# Designing a minibinder for a Bradyrhizobium ferredoxin subunit

The target is the ferredoxin subunit of a non-heme iron oxygenase from an unclassified Bradyrhizobium.

Target sequence: MAWQKITTRDRVSSDTPFAFTVGERNFALFQVESSYYALDNVCPHAFALMSDGFVEGDTVECPLHGALFHIPTGRCLGPPADADLRSYPVRLEDEQILVDV

Starting binder sequence: SMERMMIAQFMKDMREFAIFRFKAGKLTDEQFEQAKEFMAELDKEIAEDPEFTLDKLYAKNKVFRKAERAAAKQ

Folding the sequences together gives this model.
Amino acid sequence: MAWQKITTRDRVSSDTPFAFTVGERNFALFQVESSYYALDNVCPHAFALMSDGFVEGDTVECPLHGALFHIPTGRCLGPPADADLRSYPVRLEDEQILVDV
Amino acid sequence: SMERMMIAQFMKDMREFAIFRFKAGKLTDEQFEQAKEFMAELDKEIAEDPEFTLDKLYAKNKVFRKAERAAAKQ
């Protein structure tokens, strides 16, 4: 795992999650208030992207099966999901968002 | 191809989730009919376009689900 420069702060907002890849792995950046969070982008049981999900406050709803996840932790908030999304450390360097993936 | 397999699986999951929500009382009869029509049009488009991509499927589902969710909150 290593810190990767992913994007700039202006490319990620509460209404505009940012999908990115490192190798064959898929991730998503989310903004909640003034903070940024990185999660796995692929839903545990489907070929659906959480970056296409519906963000309300600090939760995101999977666009395919409606499962809710807590953005700051990746924690599954109940059925139909039965597994958490992995969360990754995020760091800001000026306007650069870095993720340890 | 792998992408065509992923498209097929996504469509299967979409149908199962629509049925699940309908049986759970989370969709009206009209909303369930709308979901079935949407999926039927997608099946047709996928069959007619060998260049149909998974990204296109994601985008179309997102638009439909967004409209569906907005109607449910009224």
């Amino acid at each position: 795992m290593a810190w990767q420069k992913i994007t700039t702060r202006d490319r990620v907002s509460s209404d505009t999650p940012f999908a990115f890849t490192v190798g064959e792995r898929n991730f998503a950046l989310f903004q909640v208030e003034s903070s940024y969070y990185a999660l796995d982008n692929v839903c545990p049981h489907a070929f659906a992207l959480m970056s296409d999900g519906f963000v309300e406050g600090d939760t995101v709803e999977c666009p395919l099966h409606g499962a809710l996840f807590h953005i700051p932790t990746g924690r599954c908030l109940g059925p139909p999901a039965d597994a958490d999304l992995r969360s990754y450390p995020v760091r800001l360097e000026d306007e650069q968002i870095l993720v340890d993936v | 191809s792998m992408e065509r397999m992923m498209i097929a699986q996504f469509m299967k999951d979409m149908r199962e989730f629509a049925i699940f929500r309908f049986k759970a009382g989370k969709l009206t009869d009209e909303q369930f009919e709308q979901a079935k029509e949407f999926m039927a049009e997608l099946d047709k488009e996928i069959a007619e376009d060998p260049e149909f991509t998974l990204d296109k499927l994601y985008a179309k589902n997102k638009v439909f689900r967004k409209a569906e969710r907005a109607a449910a909150k009224q």

All structures here are computed models, so every effect on binding is a prediction rather than a measurement.

## Helix 3 and the target's F54

Is the binder's K66->P variant predicted to bind better than, worse than or the same as the baseline, the best design so far?

Prediction: Much worse. In the starting design, K66 sits in helix 3 and rests against the target's F54. With proline there, the binder has no reliably modeled position on the target. Proline lacks a backbone NH and tends to break helices, so the edit may distort helix 3.

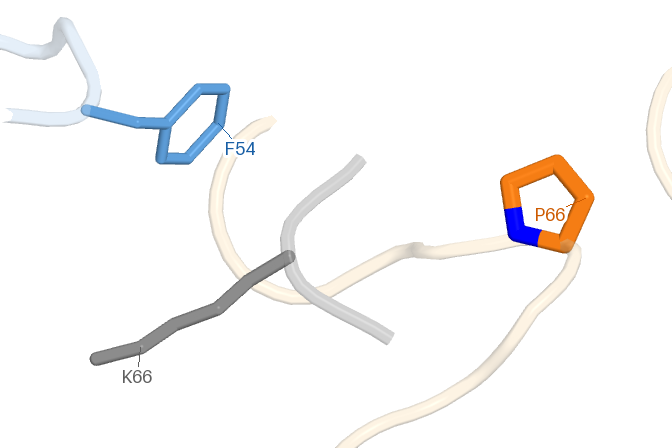
K66->P beside the target's F54, with the variant laid onto the earlier design's pose; the old side chain is gray, the new one orange and target residues blue. In every panel, a dashed line is a polar contact in that particular model; the discussion ignores those that don't recur across predictions.

Judge the R65->F candidate: does predicted binding drop?

Prediction: Yes, it drops sharply. R65, also in helix 3, lies against the target's F54, forms a salt bridge with its E61 and hydrogen-bonds to its P63 backbone. A rigid phenyl ring may fit this partly polar spot badly, but the candidate's pose is too uncertain to confirm that.

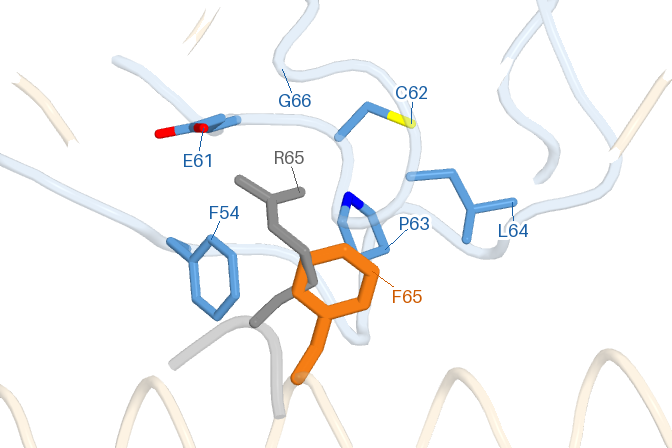
R65->F near the target's F54, E61 and P63.

How does R65->K change the expected affinity?

Prediction: It probably lowers it. Lysine keeps the positive charge, yet the model again fails to settle on a pose. Charge alone evidently does not reproduce what arginine does here, and there are no dependable new contacts to explain why.

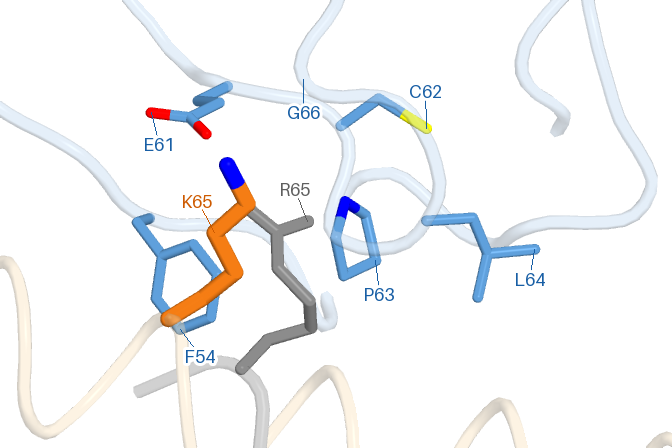
R65->K near the target's F54, E61 and P63.

## Around the target's F47 loop

Is the binder predicted to improve with M6->L?

Prediction: It appears not; little changes. M6, in helix 1, touches the target's F47, and leucine does the same. Both are hydrophobic and similar in size, which probably makes them interchangeable against this ring. The baseline keeps M6.

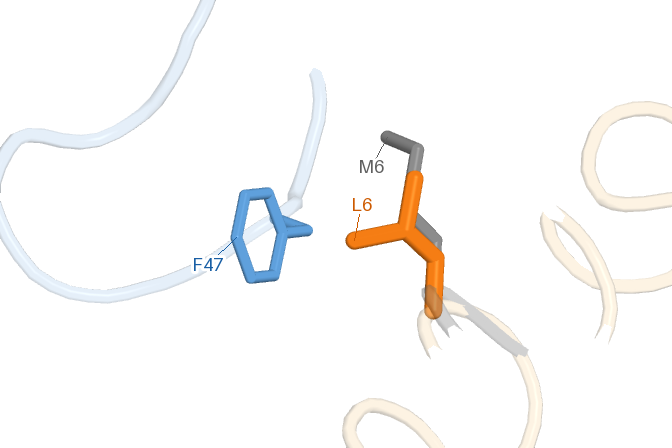
M6->L beside the target's F47.

Does the Y58->R candidate come out better, worse or the same in predicted binding?

Prediction: Better. Y58, in helix 3, hydrogen-bonds to the backbone of the target's F47 and leans on F47 and L49. Arginine keeps the hydrogen bond and the L49 contact while giving up the packing against F47. Its long, flexible side chain may present a donor to the backbone more comfortably, though the contacts alone do not explain the gain. This candidate becomes the baseline.

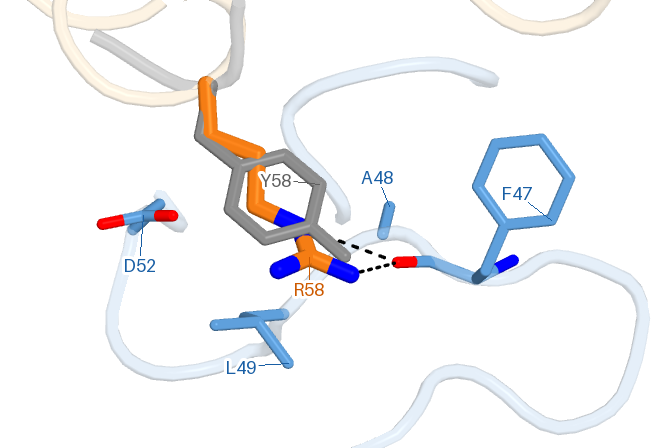
Y58->R near the target's F47, A48, L49 and D52.

Judge Q9->V/F17->H/R58->M: does modeled binding weaken?

Prediction: Yes, greatly. In helix 1, Q9 lies against the target's F47, which valine only grazes. F17 covers the target's H65 and G66, whereas histidine contacts L64 and H65 and hydrogen-bonds to their backbones. M58 loses arginine's hydrogen bond and L49 contact and hardly reaches F47. The binder's F10 also comes away from F47. A looser hold on that loop is a plausible cause, but no single edit can be blamed.

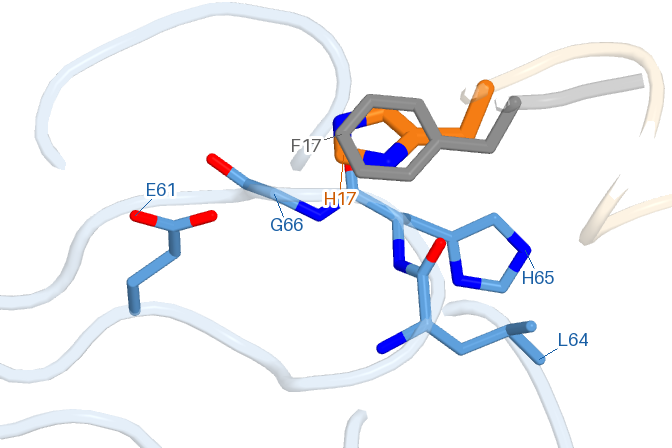
F17->H near the target's L64, H65 and G66.

## The target-facing side of helix 3

What does F20->A/N61->H/K66->R do to predicted affinity?

Prediction: It probably raises it. Position 20, in helix 1, has no lasting target contact before or after. In helix 3, histidine trades N61's hydrogen bond to the target's P63 backbone for packing against P63 and L64. K66 only brushes the target's F54 in this baseline, while arginine lies against it and hydrogen-bonds to the G53 backbone. Either helix 3 edit could help, but their shares cannot be separated. All three edits enter the baseline.

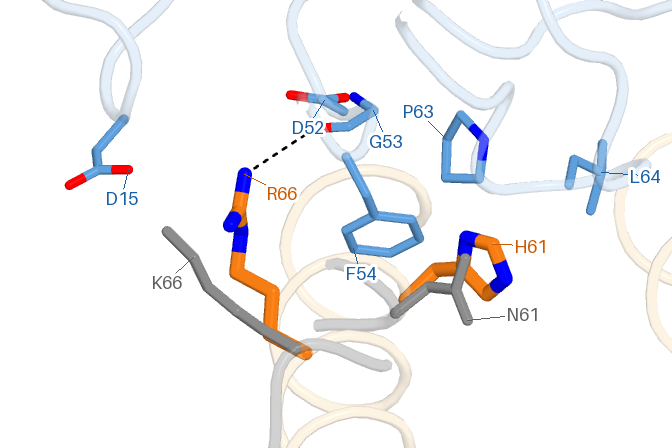
K66->R and N61->H near the target's G53, F54, P63 and L64.

Does R65->M improve the binder in the models?

Prediction: It appears not; binding stays about level. Methionine keeps the contact with the target's F54 but loses the E61 salt bridge and the P63 hydrogen bond. The binder's R69 and K73 also lose their salt bridges to the target's E56. These polar links therefore seem dispensable here. Phenylalanine and lysine were tried in an earlier baseline, which may have been less forgiving. R65 stays.

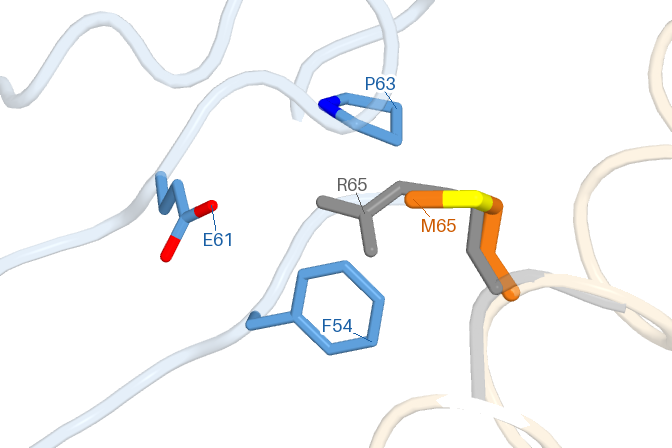
R65->M near the target's F54, E61 and P63.

## Helix 1 and the charged contacts of helix 3

Compared with the baseline, is F10->L/K62->W/K73->R predicted to bind better, worse or the same?

Prediction: Far worse. F10, in helix 1, spans the target's F47, A48 and L64. In helix 3, K62 lies against the target's D52 and pairs with its charge, while K73 pairs with E56. The candidate has no trustworthy pose. Shrinking F10 or putting a bulky, uncharged ring beside D52 could each hurt, but the effects are entangled.

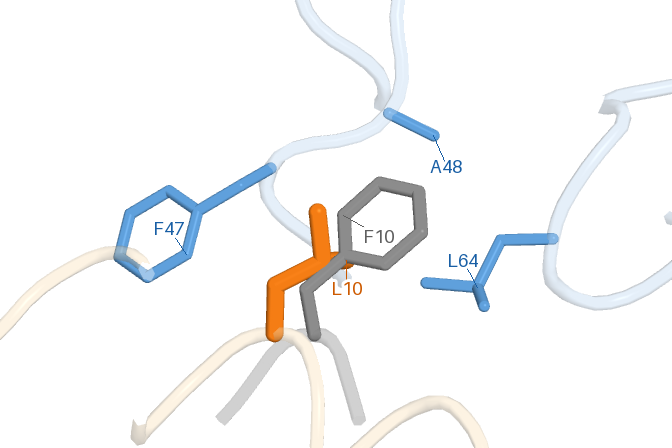
F10->L near the target's F47, A48 and L64.

Judge F17->N: does expected binding fall?

Prediction: Yes, it falls. In this baseline, the F17 ring covers the target's L64, H65 and G66. Asparagine still touches L64 and H65 and adds a hydrogen bond to the L64 backbone, but it loses G66. The new bond apparently cannot make up for a broad nonpolar face against this loop.

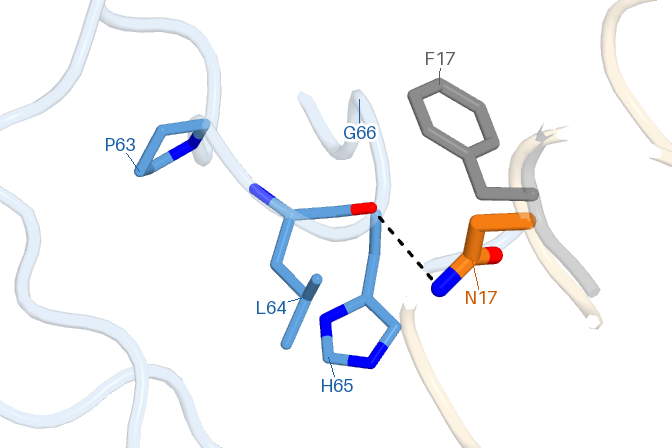
F17->N near the target's L64, H65 and G66.

How does Q9->E affect modeled affinity?

Prediction: It probably leaves it unchanged. Glutamate has nearly the same shape as glutamine and rests against the target's F47 just as Q9 does. The contact seems to rely on the side chain's length more than on the charge at its tip. The baseline retains Q9.

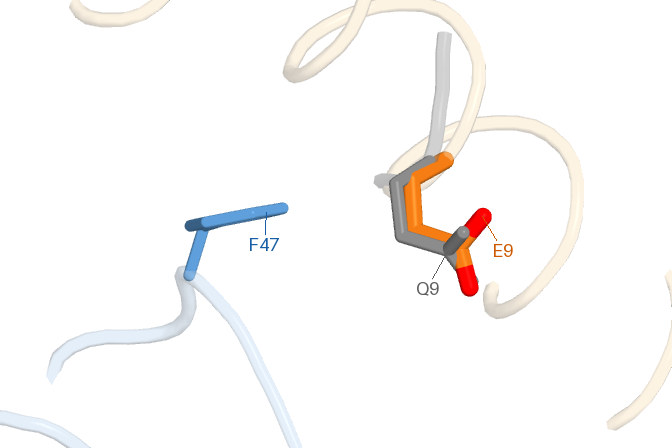
Q9->E beside the target's F47.

Is K73->R, on its own, a predicted improvement?

Prediction: It appears not; the two are about equal. At the end of helix 3, either positive side chain forms the salt bridge with the target's E56, and K73 stays. This suggests that the loss with F10->L/K62->W/K73->R comes from one or both of the other edits.

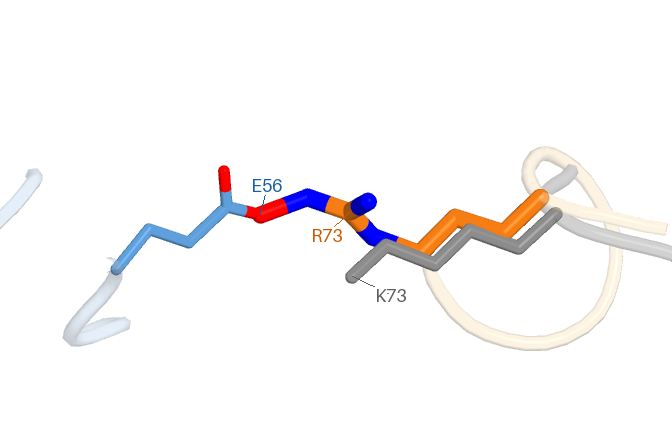
K73->R beside the target's E56.

Is predicted binding better, worse or the same with F10->I?

Prediction: Worse. Isoleucine still reaches the target's F47 and L64 but loses the contact F10 makes with A48. Hydrophobicity alone seems insufficient: the larger, flat ring probably fills the space between the two target loops more completely.

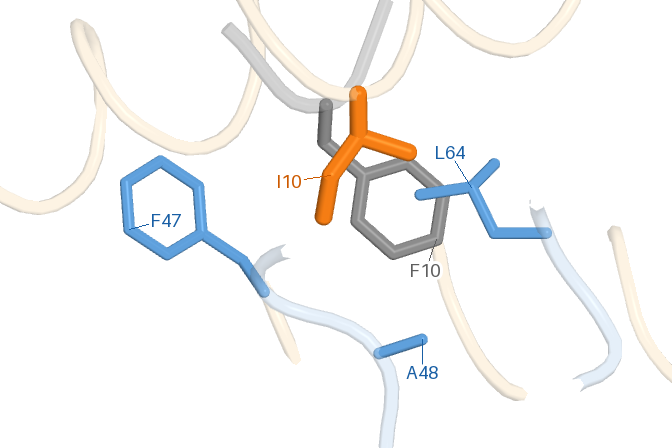
F10->I near the target's F47, A48 and L64.

## The target's loops and its acidic strands

Judge the R58->G candidate: does computed binding decline?

Prediction: Yes, steeply. Removing the side chain removes both the hydrogen bond to the target's F47 backbone and the contact with L49, leaving only a faint touch on D52. Glycine also favors helices poorly, so it may loosen helix 3 as well as leave a gap.

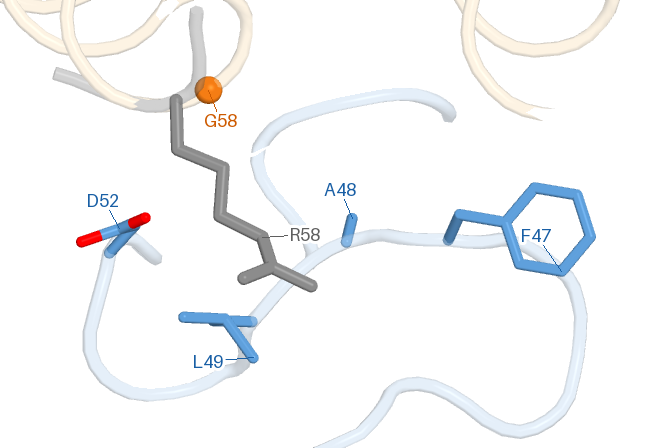
R58->G near the target's F47, L49 and D52.

How does H61->Y change the predicted affinity?

Prediction: It probably lowers it. Histidine and tyrosine both sit against the target's P63 and L64, so the contacts do not explain the difference. The larger ring may simply be too much for the space beside this loop.

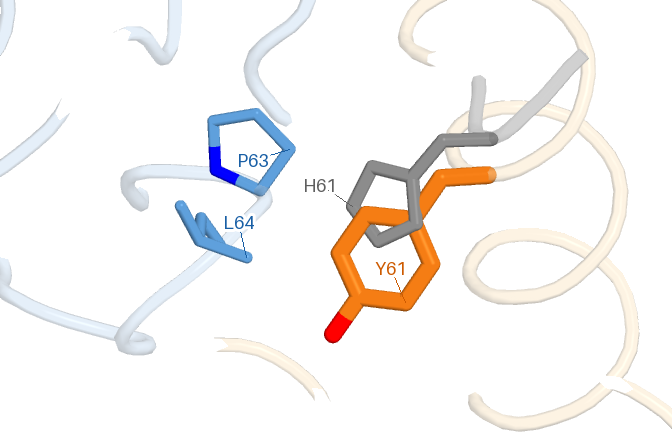
H61->Y beside the target's P63 and L64.

Is the binder expected to gain from R65->N?

Prediction: It appears not; there is little difference. Asparagine preserves the contact with the target's F54 and the hydrogen bond to its P63 backbone. The salt bridge to the target's E61 disappears, as does the one between the binder's R69 and the target's E56. As with methionine, losing these charge pairs seems to cost little. The baseline keeps R65.

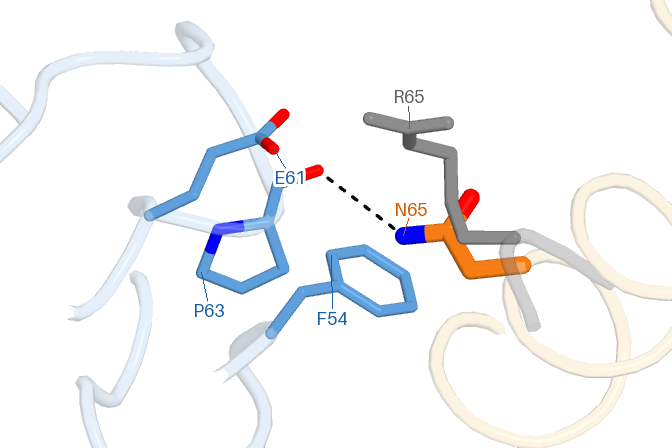
R65->N near the target's F54, E61 and P63.

Does D13->Q/F17->E/K62->H bind better, worse or the same in the models?

Prediction: Much worse. D13, in helix 1, lies against the target's L64, while glutamine instead hydrogen-bonds to the H45 backbone. Of the target's L64, H65 and G66, all covered by F17, glutamate touches only H65. Histidine gives up K62's salt bridge to the target's D52, although it contacts D52 and F54 and hydrogen-bonds to the D52 backbone. Uncovering L64 is a plausible cause, consistent with the loss from replacing F17 alone, but any of the edits may contribute.

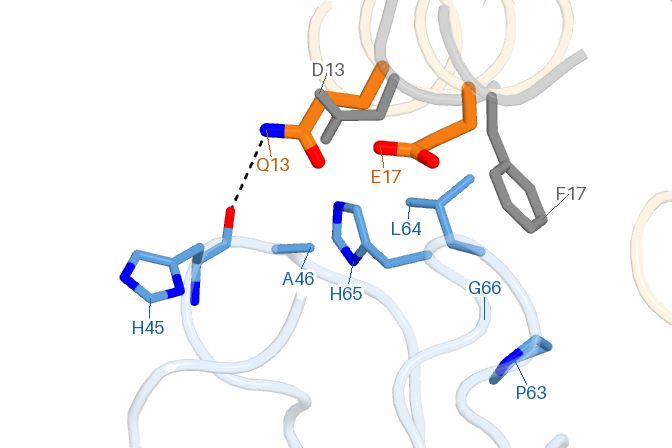
D13->Q and F17->E near the target's H45, L64, H65 and G66.

Judge R58->F: does predicted binding go down?

Prediction: Yes, it goes down. Phenylalanine lies against the target's F47 and L49 but cannot hydrogen-bond to the F47 backbone, and the binder's Q9 and F10 lose their contacts with F47. Tyrosine and arginine both make that bond, while methionine, glycine and phenylalanine do not. A long side chain with a donor at its tip therefore seems to suit this position.

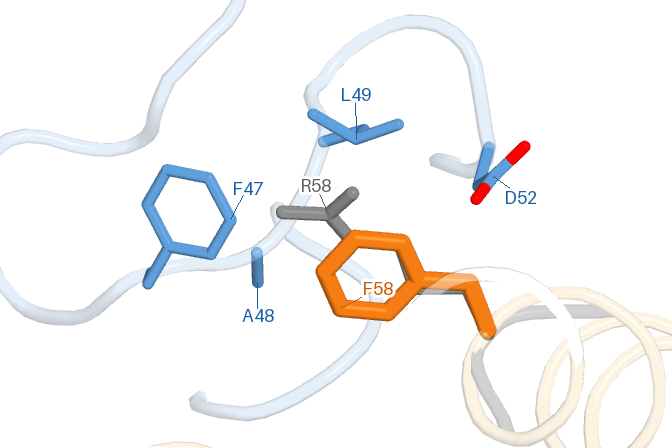
R58->F near the target's F47, A48 and L49.

What does R69->H do to the expected affinity?

Prediction: It probably raises it. R69, in helix 3, rests on the target's F54 and forms salt bridges with its E56 and E61. Histidine keeps only the F54 contact, and the binder's R66 stops packing against that ring. The contacts do not account for the gain, although a compact ring may sit on F54 with less loss of freedom than a long arginine. This candidate becomes the baseline.

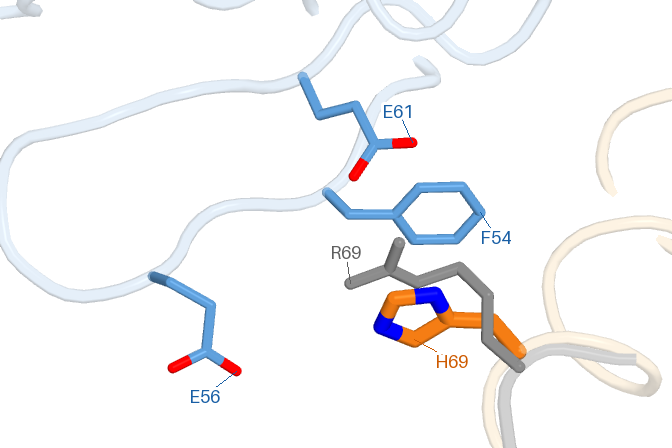
R69->H near the target's F54, E56 and E61.

## The whole interface

The best design carries F20->A/Y58->R/N61->H/K66->R/R69->H. It is predicted to bind far better than the starting design, and its interface is modeled with confidence.

Final binder sequence: SMERMMIAQFMKDMREFAIARFKAGKLTDEQFEQAKEFMAELDKEIAEDPEFTLDKLRAKHKVFRRAEHAAAKQ

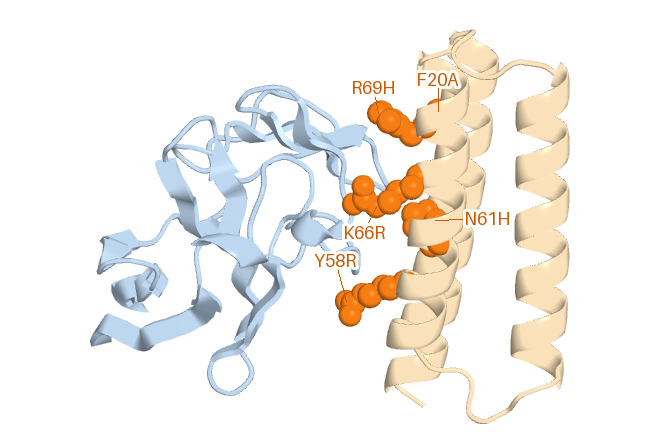
The whole final complex, with the target pale blue, the binder pale orange and the side chains that differ from the start as orange spheres.

## What this target wants from a binder

The predictions favor broad nonpolar cover for the target's two loops around F47 and L64. On binder helix 1, they prefer phenylalanine at position 10, spanning the target's F47, A48 and L64, and at position 17, covering its L64, H65 and G66. The binder's M6, Q9, D13 and M14, with L54 from helix 3, complete this surface. Position 6 also accepts leucine, and position 9 glutamate.

On helix 3, the models favor arginine at position 58, where it reaches the target's F47 backbone and lies along L49. Histidine is preferred to tyrosine at position 61 and to arginine at position 69, where it meets the target's F54. The binder's R66 ends up hydrogen-bonded to the backbones of the target's D52 and G53, and K62 pairs with D52, though the value of neither is tested in isolation.

Salt bridges to the target's E56 and E61 appear less important. Binder position 73 takes lysine or arginine, and in the later baseline position 65 tolerates methionine or asparagine, both of which keep the contact with the target's F54.

The predictions argue against proline at binder position 66, glycine or other side chains without a hydrogen-bond donor at 58, and smaller or polar replacements for the rings at 10 and 17. Phenylalanine and lysine at 65 also fare poorly in the starting design. An added hydrogen bond or salt bridge is no guarantee of better predicted binding on this surface, where the fit against the target's F47, F54 and L64 seems to matter more.